# A nanobody against a MORN repeat-containing protein

Target, a MORN repeat-containing protein from Desulfobacterales: MSGVGIVHYTKNDEPGTLVAEWCHSEYGNGTGVATGGPSKGFEGHYRIIYYDDQGNLQAERELDIKKSGAQYQVSWLNNGDVSAVGIGIETSGGLSVGYRD

Starting nanobody, numbered sequentially along its chain: QVQLVESGGGLVQAGGSLTLSCVASGRTFSTLNMGWFRQAPGKEREFVAAISSSFGFTNYADSVKGRFTISRDDAKNTVYLQMNSLKPEETAVYYCAARREVRKYWTEEDVDYWGQGTQVTVSS

This is the structural model for those sequences.
Amino acid sequence: MSGVGIVHYTKNDEPGTLVAEWCHSEYGNGTGVATGGPSKGFEGHYRIIYYDDQGNLQAERELDIKKSGAQYQVSWLNNGDVSAVGIGIETSGGLSVGYRD
Amino acid sequence: QVQLVESGGGLVQAGGSLTLSCVASGRTFSTLNMGWFRQAPGKEREFVAAISSSFGFTNYADSVKGRFTISRDDAKNTVYLQMNSLKPEETAVYYCAARREVRKYWTEEDVDYWGQGTQVTVSS
Repeated sequence: MSGVGIVHYTKNDEPGTLVAEWCHSEYGNGTGVATGGPSKGFEGHYRIIYYDDQGNLQAERELDIKKSGAQYQVSWLNNGDVSAVGIGIETSGGLSVGYRD
Repeated sequence: QVQLVESGGGLVQAGGSLTLSCVASGRTFSTLNMGWFRQAPGKEREFVAAISSSFGFTNYADSVKGRFTISRDDAKNTVYLQMNSLKPEETAVYYCAARREVRKYWTEEDVDYWGQGTQVTVSS
């Protein structure tokens, strides 16, 4: 059985920062913060930290977001190696990404 | 085909600490969900901890939360179990486990690959 999930990224007042809300078919839901990206748009390279619904640190990854036409292609990396991928669409509130684990 | 080799077991006094390592070979380690089970004398093998491949999410048995920490280093194809504040009842053979599918809650029937185990003995 494979895991599936969604993460939604929004911008806040900090340049280069994304706020994440995620859900995962096996792990429930939580939050995250991506930092170190560009001040405009979602495309870029970030460091992302994930938290569970109790606020506990769950994981850290590099996050790479690229746009091709209307689709966003998202990669999570561990020590430079892609460990997960997703695809996303931009909505009025942010960037919504589906992934399979 | 995946081979898992544990190390780091031994004798330690109650209240002490020990780090277990498990090196994987064969398939790409970064695609494997890794975990640890243990089997105490006269008991069934039980889940201890797991860490997912894609995002590194962790899960722990209630009995070890706050004392044990699982981590992974994909560059070294190694998963670690840091065990602190060890209790005599944690004397067991500890097994490295791997699976391809992600699950928060592991049972031994869901494990795809097992190590041969390493003995941990906690003296009182």

All structures here are computed, and the effect of each mutation is inferred from those predictions rather than measured.

## The binder loops facing target Y27 and W76

Prediction for S52L against the starting design: worse. Binder S52, in CDR2, only grazes target Y27 and R61. With leucine there, the nanobody has no reliable placement on the target, so there are no new contacts to explain the loss. The starting design stays.

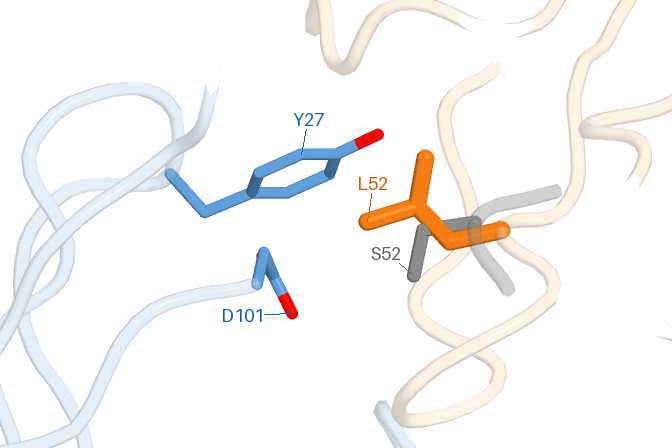
S52L near target Y27 and D101, with the old side chain in gray, the new one in orange and target residues in blue. Dashes in these pictures mark polar contacts in a single prediction; the text counts only contacts that most of the models share.

S52L+S53T+F55L is predicted to be favorable for binding. Binder L52 now rests against target Y27, and T53 keeps the backbone hydrogen bond to target R61. At binder position 55, phenylalanine lies against target W76, A84, Y99 and D101, whereas leucine sits among the aromatic rings of target Y50, W76 and Y99, a good setting for a branched, nonpolar side chain.

Nearby, binder T58 gains hydrogen bonds to the backbone of target Q58, and framework R72 gains one to target N78. Binder E101 loses its bond to target M1. No single mutation can take the credit from this comparison, but L52, harmful alone, is evidently acceptable in this company. The triple mutant becomes the best design so far.

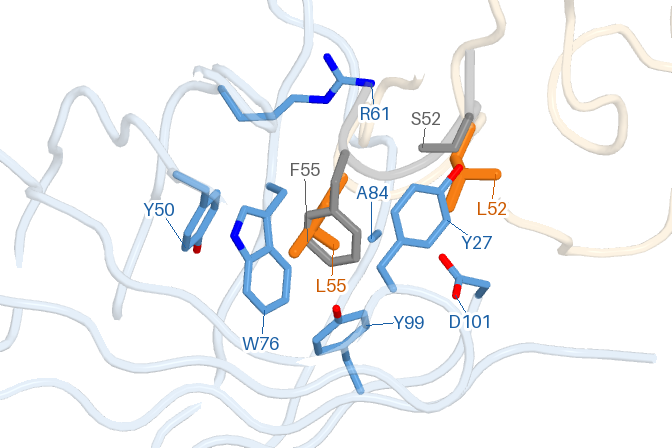
F55L and S52L among target Y27, Y50, W76 and Y99.

L32Y+T53S+L55F on the target: a large predicted impairment. Binder position 32, in CDR1, makes no lasting contact as either leucine or tyrosine, and S53 retains the backbone bond to target R61. F55 returns to target A84 and D101 and leaves Y50. Binder T58 loses a hydrogen bond to target Q58, and binder R72 loses its bond to target N78. Position 55 is a suspect, though this mutant cannot separate the three changes. None is kept.

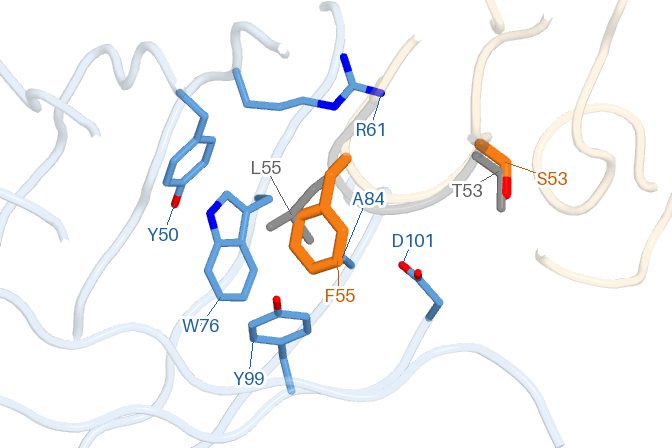
L55F and T53S with target Y50, R61, W76 and Y99.

For binding to the target, K104L is predicted to be strongly detrimental. Binder K104, in CDR3, lies against target Y27, and the leucine mutant yields no dependable model of the complex. Lysine offers a ring a long, flexible chain with a charged tip, which leucine may be unable to replace in this design. K104 stays.

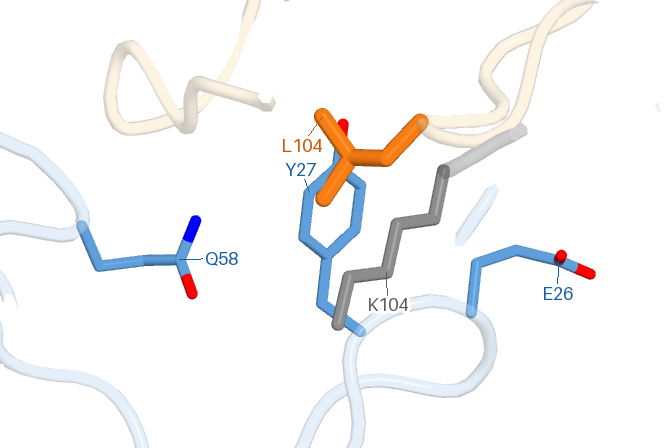
K104L, overlaid on the earlier design's pose, near target E26, Y27 and Q58.

The L55F mutant shows sharply reduced predicted binding. This isolates binder position 55. Phenylalanine keeps target W76 and Y99, adds A84 and D101, and makes a backbone hydrogen bond to target R61. However, it gives up target Y50, and the bond from binder R72 to target N78 disappears. Leucine probably fits this aromatic patch better than the larger, rigid ring does, even though the ring touches more of the target. L55 is retained.

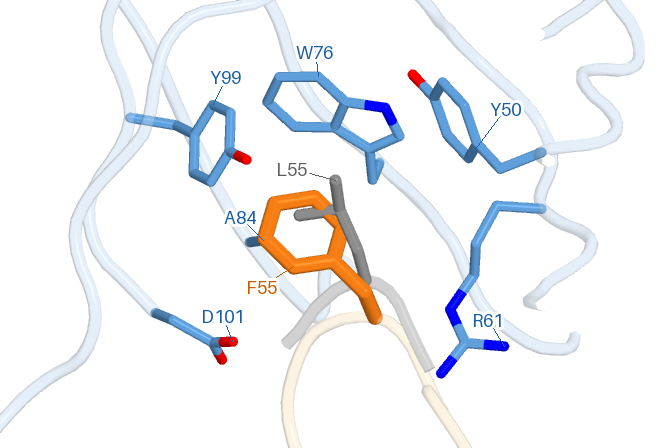
L55F among target Y50, W76, A84, Y99 and D101.

Prediction for F57K against the best design so far: far worse. Binder F57, in CDR2, nestles among target W22, H24, Y27, Y50, Q58 and A59. With lysine, the prediction settles on no convincing arrangement. A largely aromatic pocket suits a flat, nonpolar ring, and lysine likely fills it poorly while bringing a charge that is costly to bury. F57 stays.

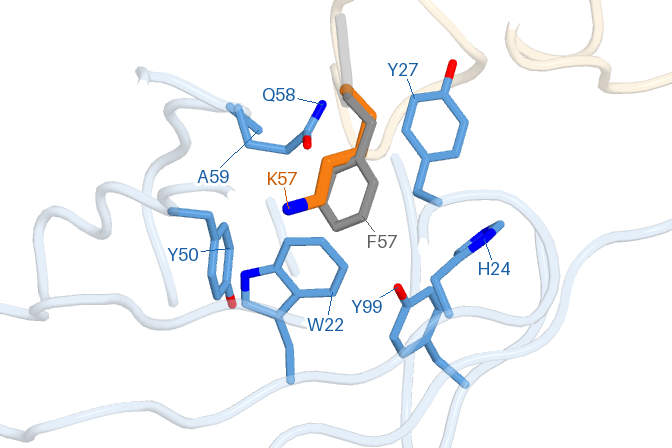
F57K, overlaid on the earlier design's pose, with target W22, H24, Y27 and Y50.

## The CDR2 tip and the target's strands

S54L is expected to be unfavorable for binding. Binder S54 hydrogen-bonds through its backbone to target R61 and S83, and through its hydroxyl to target D101. Leucine keeps the backbone bonds and presses against target S83, A84 and D101. Its neighbors shift: binder L55 picks up target A84 and D101, both L55 and F57 lose target Y50, and binder V102 loses target D101. The added bulk seems to draw the loop away from Y50. The mutation is dropped.

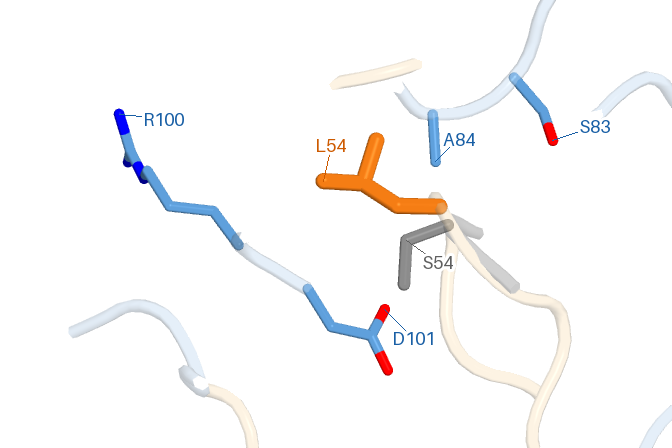
S54L beside target S83, A84 and D101.

L55S on the target: a severe predicted impairment. Serine trades leucine's contacts with target Y50, W76 and Y99 for hydrogen bonds to target D101. Binder T53 and S54 lose their backbone bonds to target R61, and binder F57 loses target Y50, although binder E101 regains its bond to target M1. The new polar contacts apparently cannot pay for leaving the aromatic patch uncovered. L55 remains, preferred over both a larger and a smaller residue.

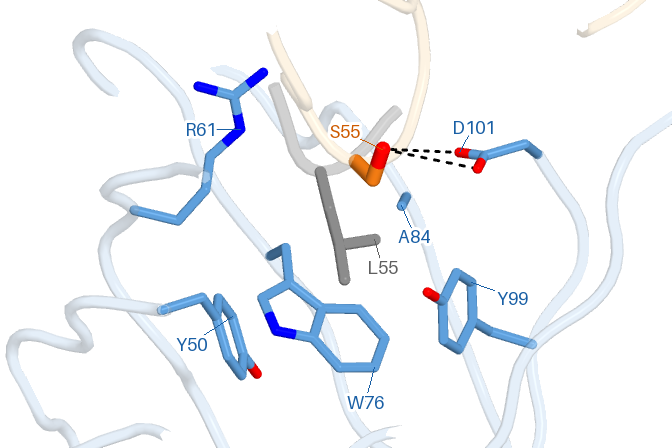
L55S with target Y50, W76, Y99 and D101.

For binding to the target, S54G is computed to be beneficial. Glycine preserves the backbone bonds to target R61 and S83 and gives up serine's contact with target D101. The bond from binder T53 to target R61 also goes, as does the contact of binder V102 with target D101. These losses do not explain a gain. One inference, consistent with S54L, is that space is tight here and a small, flexible residue lets the loop seat more easily. G54 is carried forward.

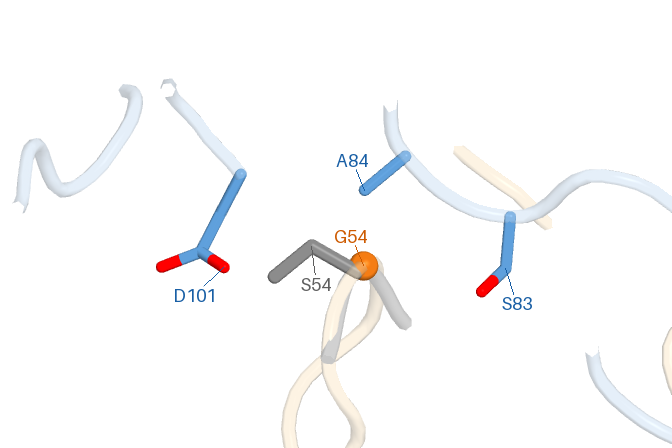
S54G beside target S83, A84 and D101.

The F57S mutant shows greatly reduced predicted binding. In the best design so far, binder F57 touches target W22, H24, Y27, Q58 and A59. With serine, the nanobody's position becomes uncertain. Since a small, neutral replacement fails as lysine does, the missing ring is a likelier common cause than charge. F57 is kept.

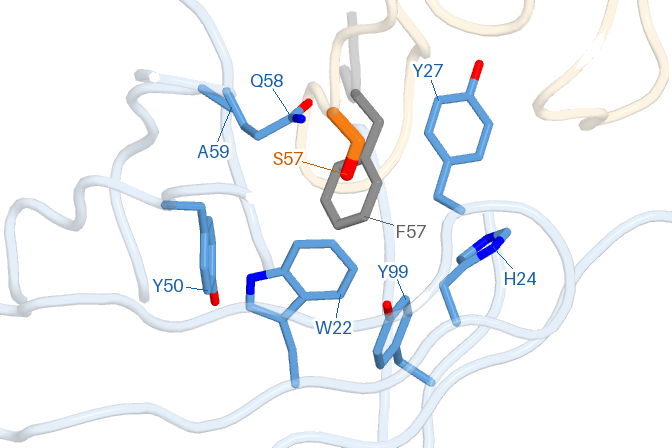
F57S among target W22, H24, Y27, Q58 and A59.

## CDR3 and the start of the target chain

Prediction for E101D against the best design so far: about equivalent. Binder E101 leans on target M1, which the shorter aspartate hardly reaches. Binder V102 exchanges its backbone hydrogen bond to target M1 for packing against that residue and loses target G3. The salt bridge from binder R103 to target E26 also disappears. These rearrangements seem to cost little overall, and E101 stays.

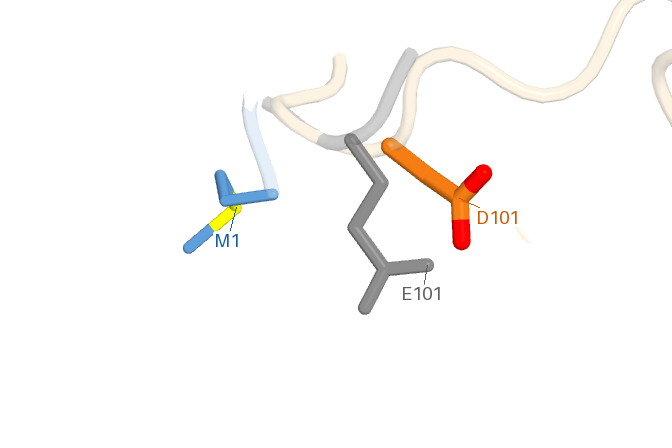
E101D next to target M1.

R99A is predicted to be favorable for binding. Neither arginine nor alanine at this CDR3 position holds a contact with the target. Elsewhere, binder N59 comes to rest on target Y27, and binder R103 loses its salt bridge to target E26. The contacts offer no direct explanation, though removing a long, charged side chain may change how the loops settle. A99 joins the best design so far.

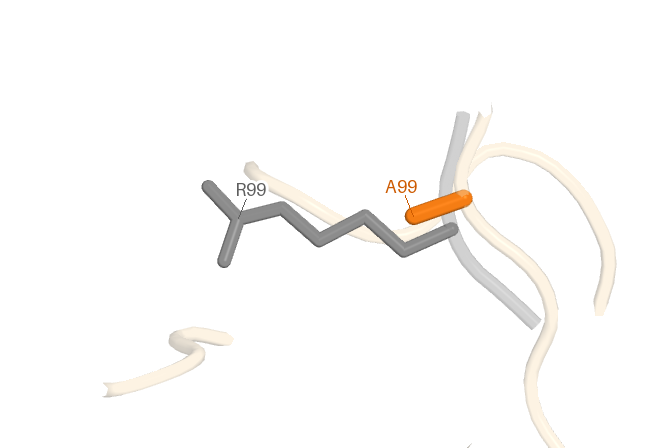
R99A, with no target residue close enough to be drawn.

## CDR2 and CDR3 across the binding site

L52N+R103K+K104L on the target: a predicted impairment. Binder N52 stays against target Y27 and adds a hydrogen bond to target D101. Binder K103, like the arginine, only brushes target E26 and Y27, while L104 keeps lysine's contact with Y27. Binder F57 gains a backbone bond to target Y27, but binder N59 leaves that ring and V102 leaves target S2 and G3.

The looser CDR3 contact may matter, but the loss cannot be assigned to one mutation. L104 has a defined place here, unlike in the earlier single mutant, which suggests that its effect depends on the surrounding sequence. All three mutations are dropped.

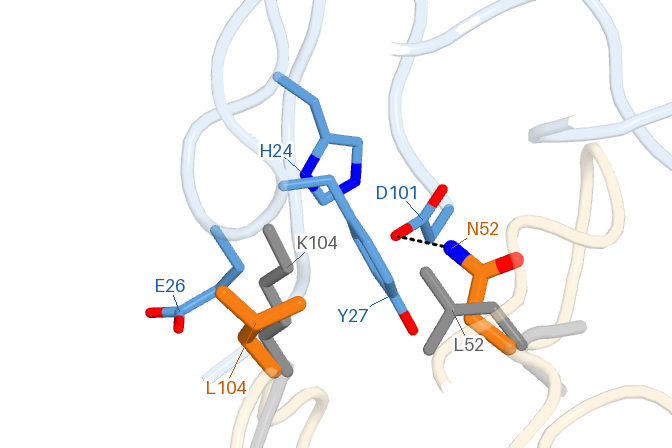
L52N and K104L near target H24, E26, Y27 and D101.

For binding to the target, L55F, now alongside G54 and A99, is predicted to be highly detrimental. Phenylalanine again keeps target W76 and Y99, reaches A84, bonds through its backbone to target R61 and loses target Y50. This time no other contact changes, which strengthens the inference that the fit of this side chain itself matters. L55 stays.

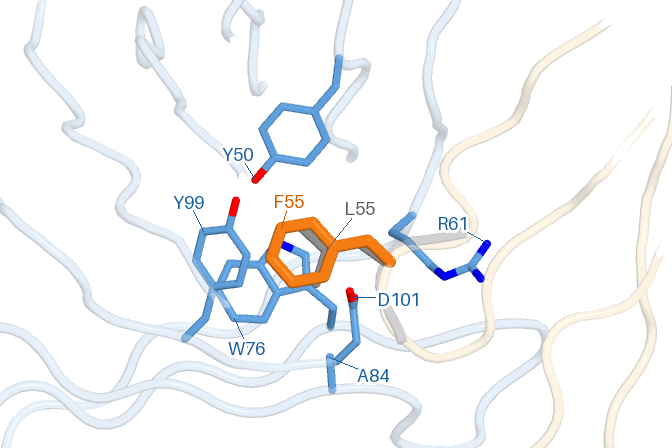
L55F among target Y50, R61, W76, A84 and Y99.

The L52M+T53Y+E101I mutant shows reduced predicted binding. Binder M52 keeps the contact with target Y27, and I101, like the glutamate in this design, only skims target M1. Binder T53 touches target D101, whereas Y53 lies on target S83 and makes a backbone bond to target R61.

Binder L55 gains contacts with target A84 and D101, L55 and F57 both lose target Y50, and binder N59 loses target Y27. The pattern resembles S54L and suggests that the bulky tyrosine displaces the loop, although no mutant isolates it. The best design so far is unchanged.

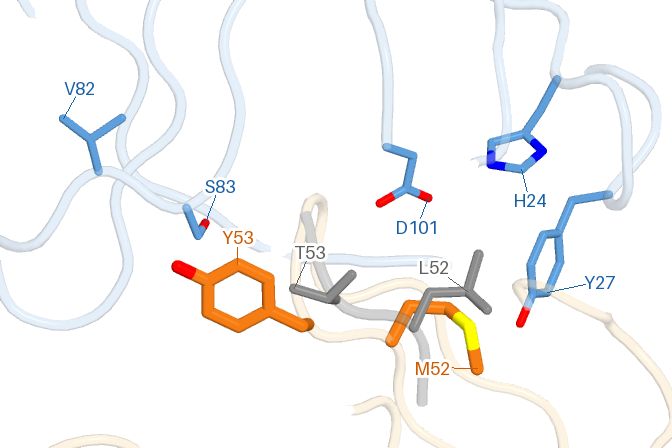
L52M and T53Y with target Y27, S83 and D101.

Prediction for E101D against the best design so far, which now carries A99: roughly equivalent. Here the binder's glutamate scarcely meets target M1, while aspartate hydrogen-bonds to its backbone. The new bond brings no clear gain, perhaps because a chain end tends to be mobile and water competes for it. E101 is retained.

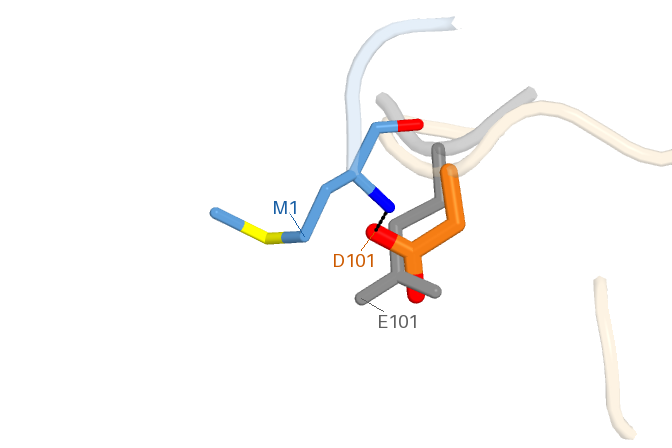
E101D beside target M1.

G54W is expected to be very unfavorable for binding. Binder G54 holds target R61 and S83 through its backbone alone, and with tryptophan no trustworthy complex emerges. Crowding is a plausible cause, since the predictions at this position follow size: glycine improves on serine, leucine falls below serine, and tryptophan falls far below glycine. G54 stays.

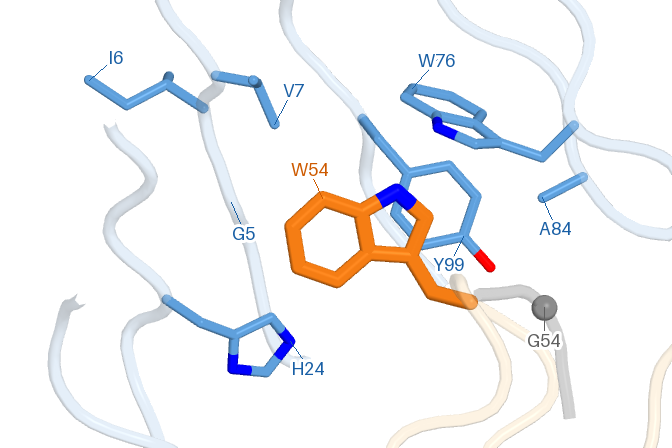
G54W near target H24, W76, A84 and Y99.

## What the target wants from a binder

The best design overall carries S52L+S53T+S54G+F55L+R99A. It is predicted to bind far better than the starting nanobody, and its interface is modelled with confidence.

Final sequence: QVQLVESGGGLVQAGGSLTLSCVASGRTFSTLNMGWFRQAPGKEREFVAAILTGLGFTNYADSVKGRFTISRDDAKNTVYLQMNSLKPEETAVYYCAAAREVRKYWTEEDVDYWGQGTQVTVSS

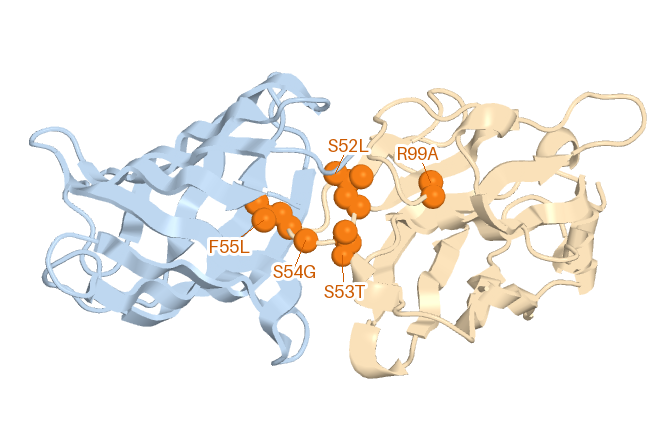
The whole final complex, with the target in pale blue, the binder in pale orange and the side chains that differ from the start as orange spheres.

The predictions favor an interface carried mainly by CDR2. They call for phenylalanine at binder position 57, in the pocket lined by target W22, H24, Y27 and Y50, and for a medium-sized aliphatic side chain, leucine, at position 55 against target Y50, W76 and Y99. Binder position 54 does best as glycine, with its backbone bonded to target R61 and S83. The backbone of binder T58 also pairs with that of target Q58.

Around this core, binder L52, N59 and K104 rest on target Y27, and lysine is favored over leucine at 104. L52 and T53 are supported only as part of a combination with L55. In CDR3, alanine is favored over arginine at 99 despite making no steady contact, and either acidic residue serves at 101. The salt bridge from binder R103 to target E26 appears dispensable.

The predictions disfavor bulk at binder position 54, phenylalanine or serine at 55, and lysine or serine at 57. They also disfavor changes that give CDR2 new contacts with target A84 or D101 at the expense of target Y50. A close fit to the target's aromatic surface appears to matter more than added hydrogen bonds at its edge.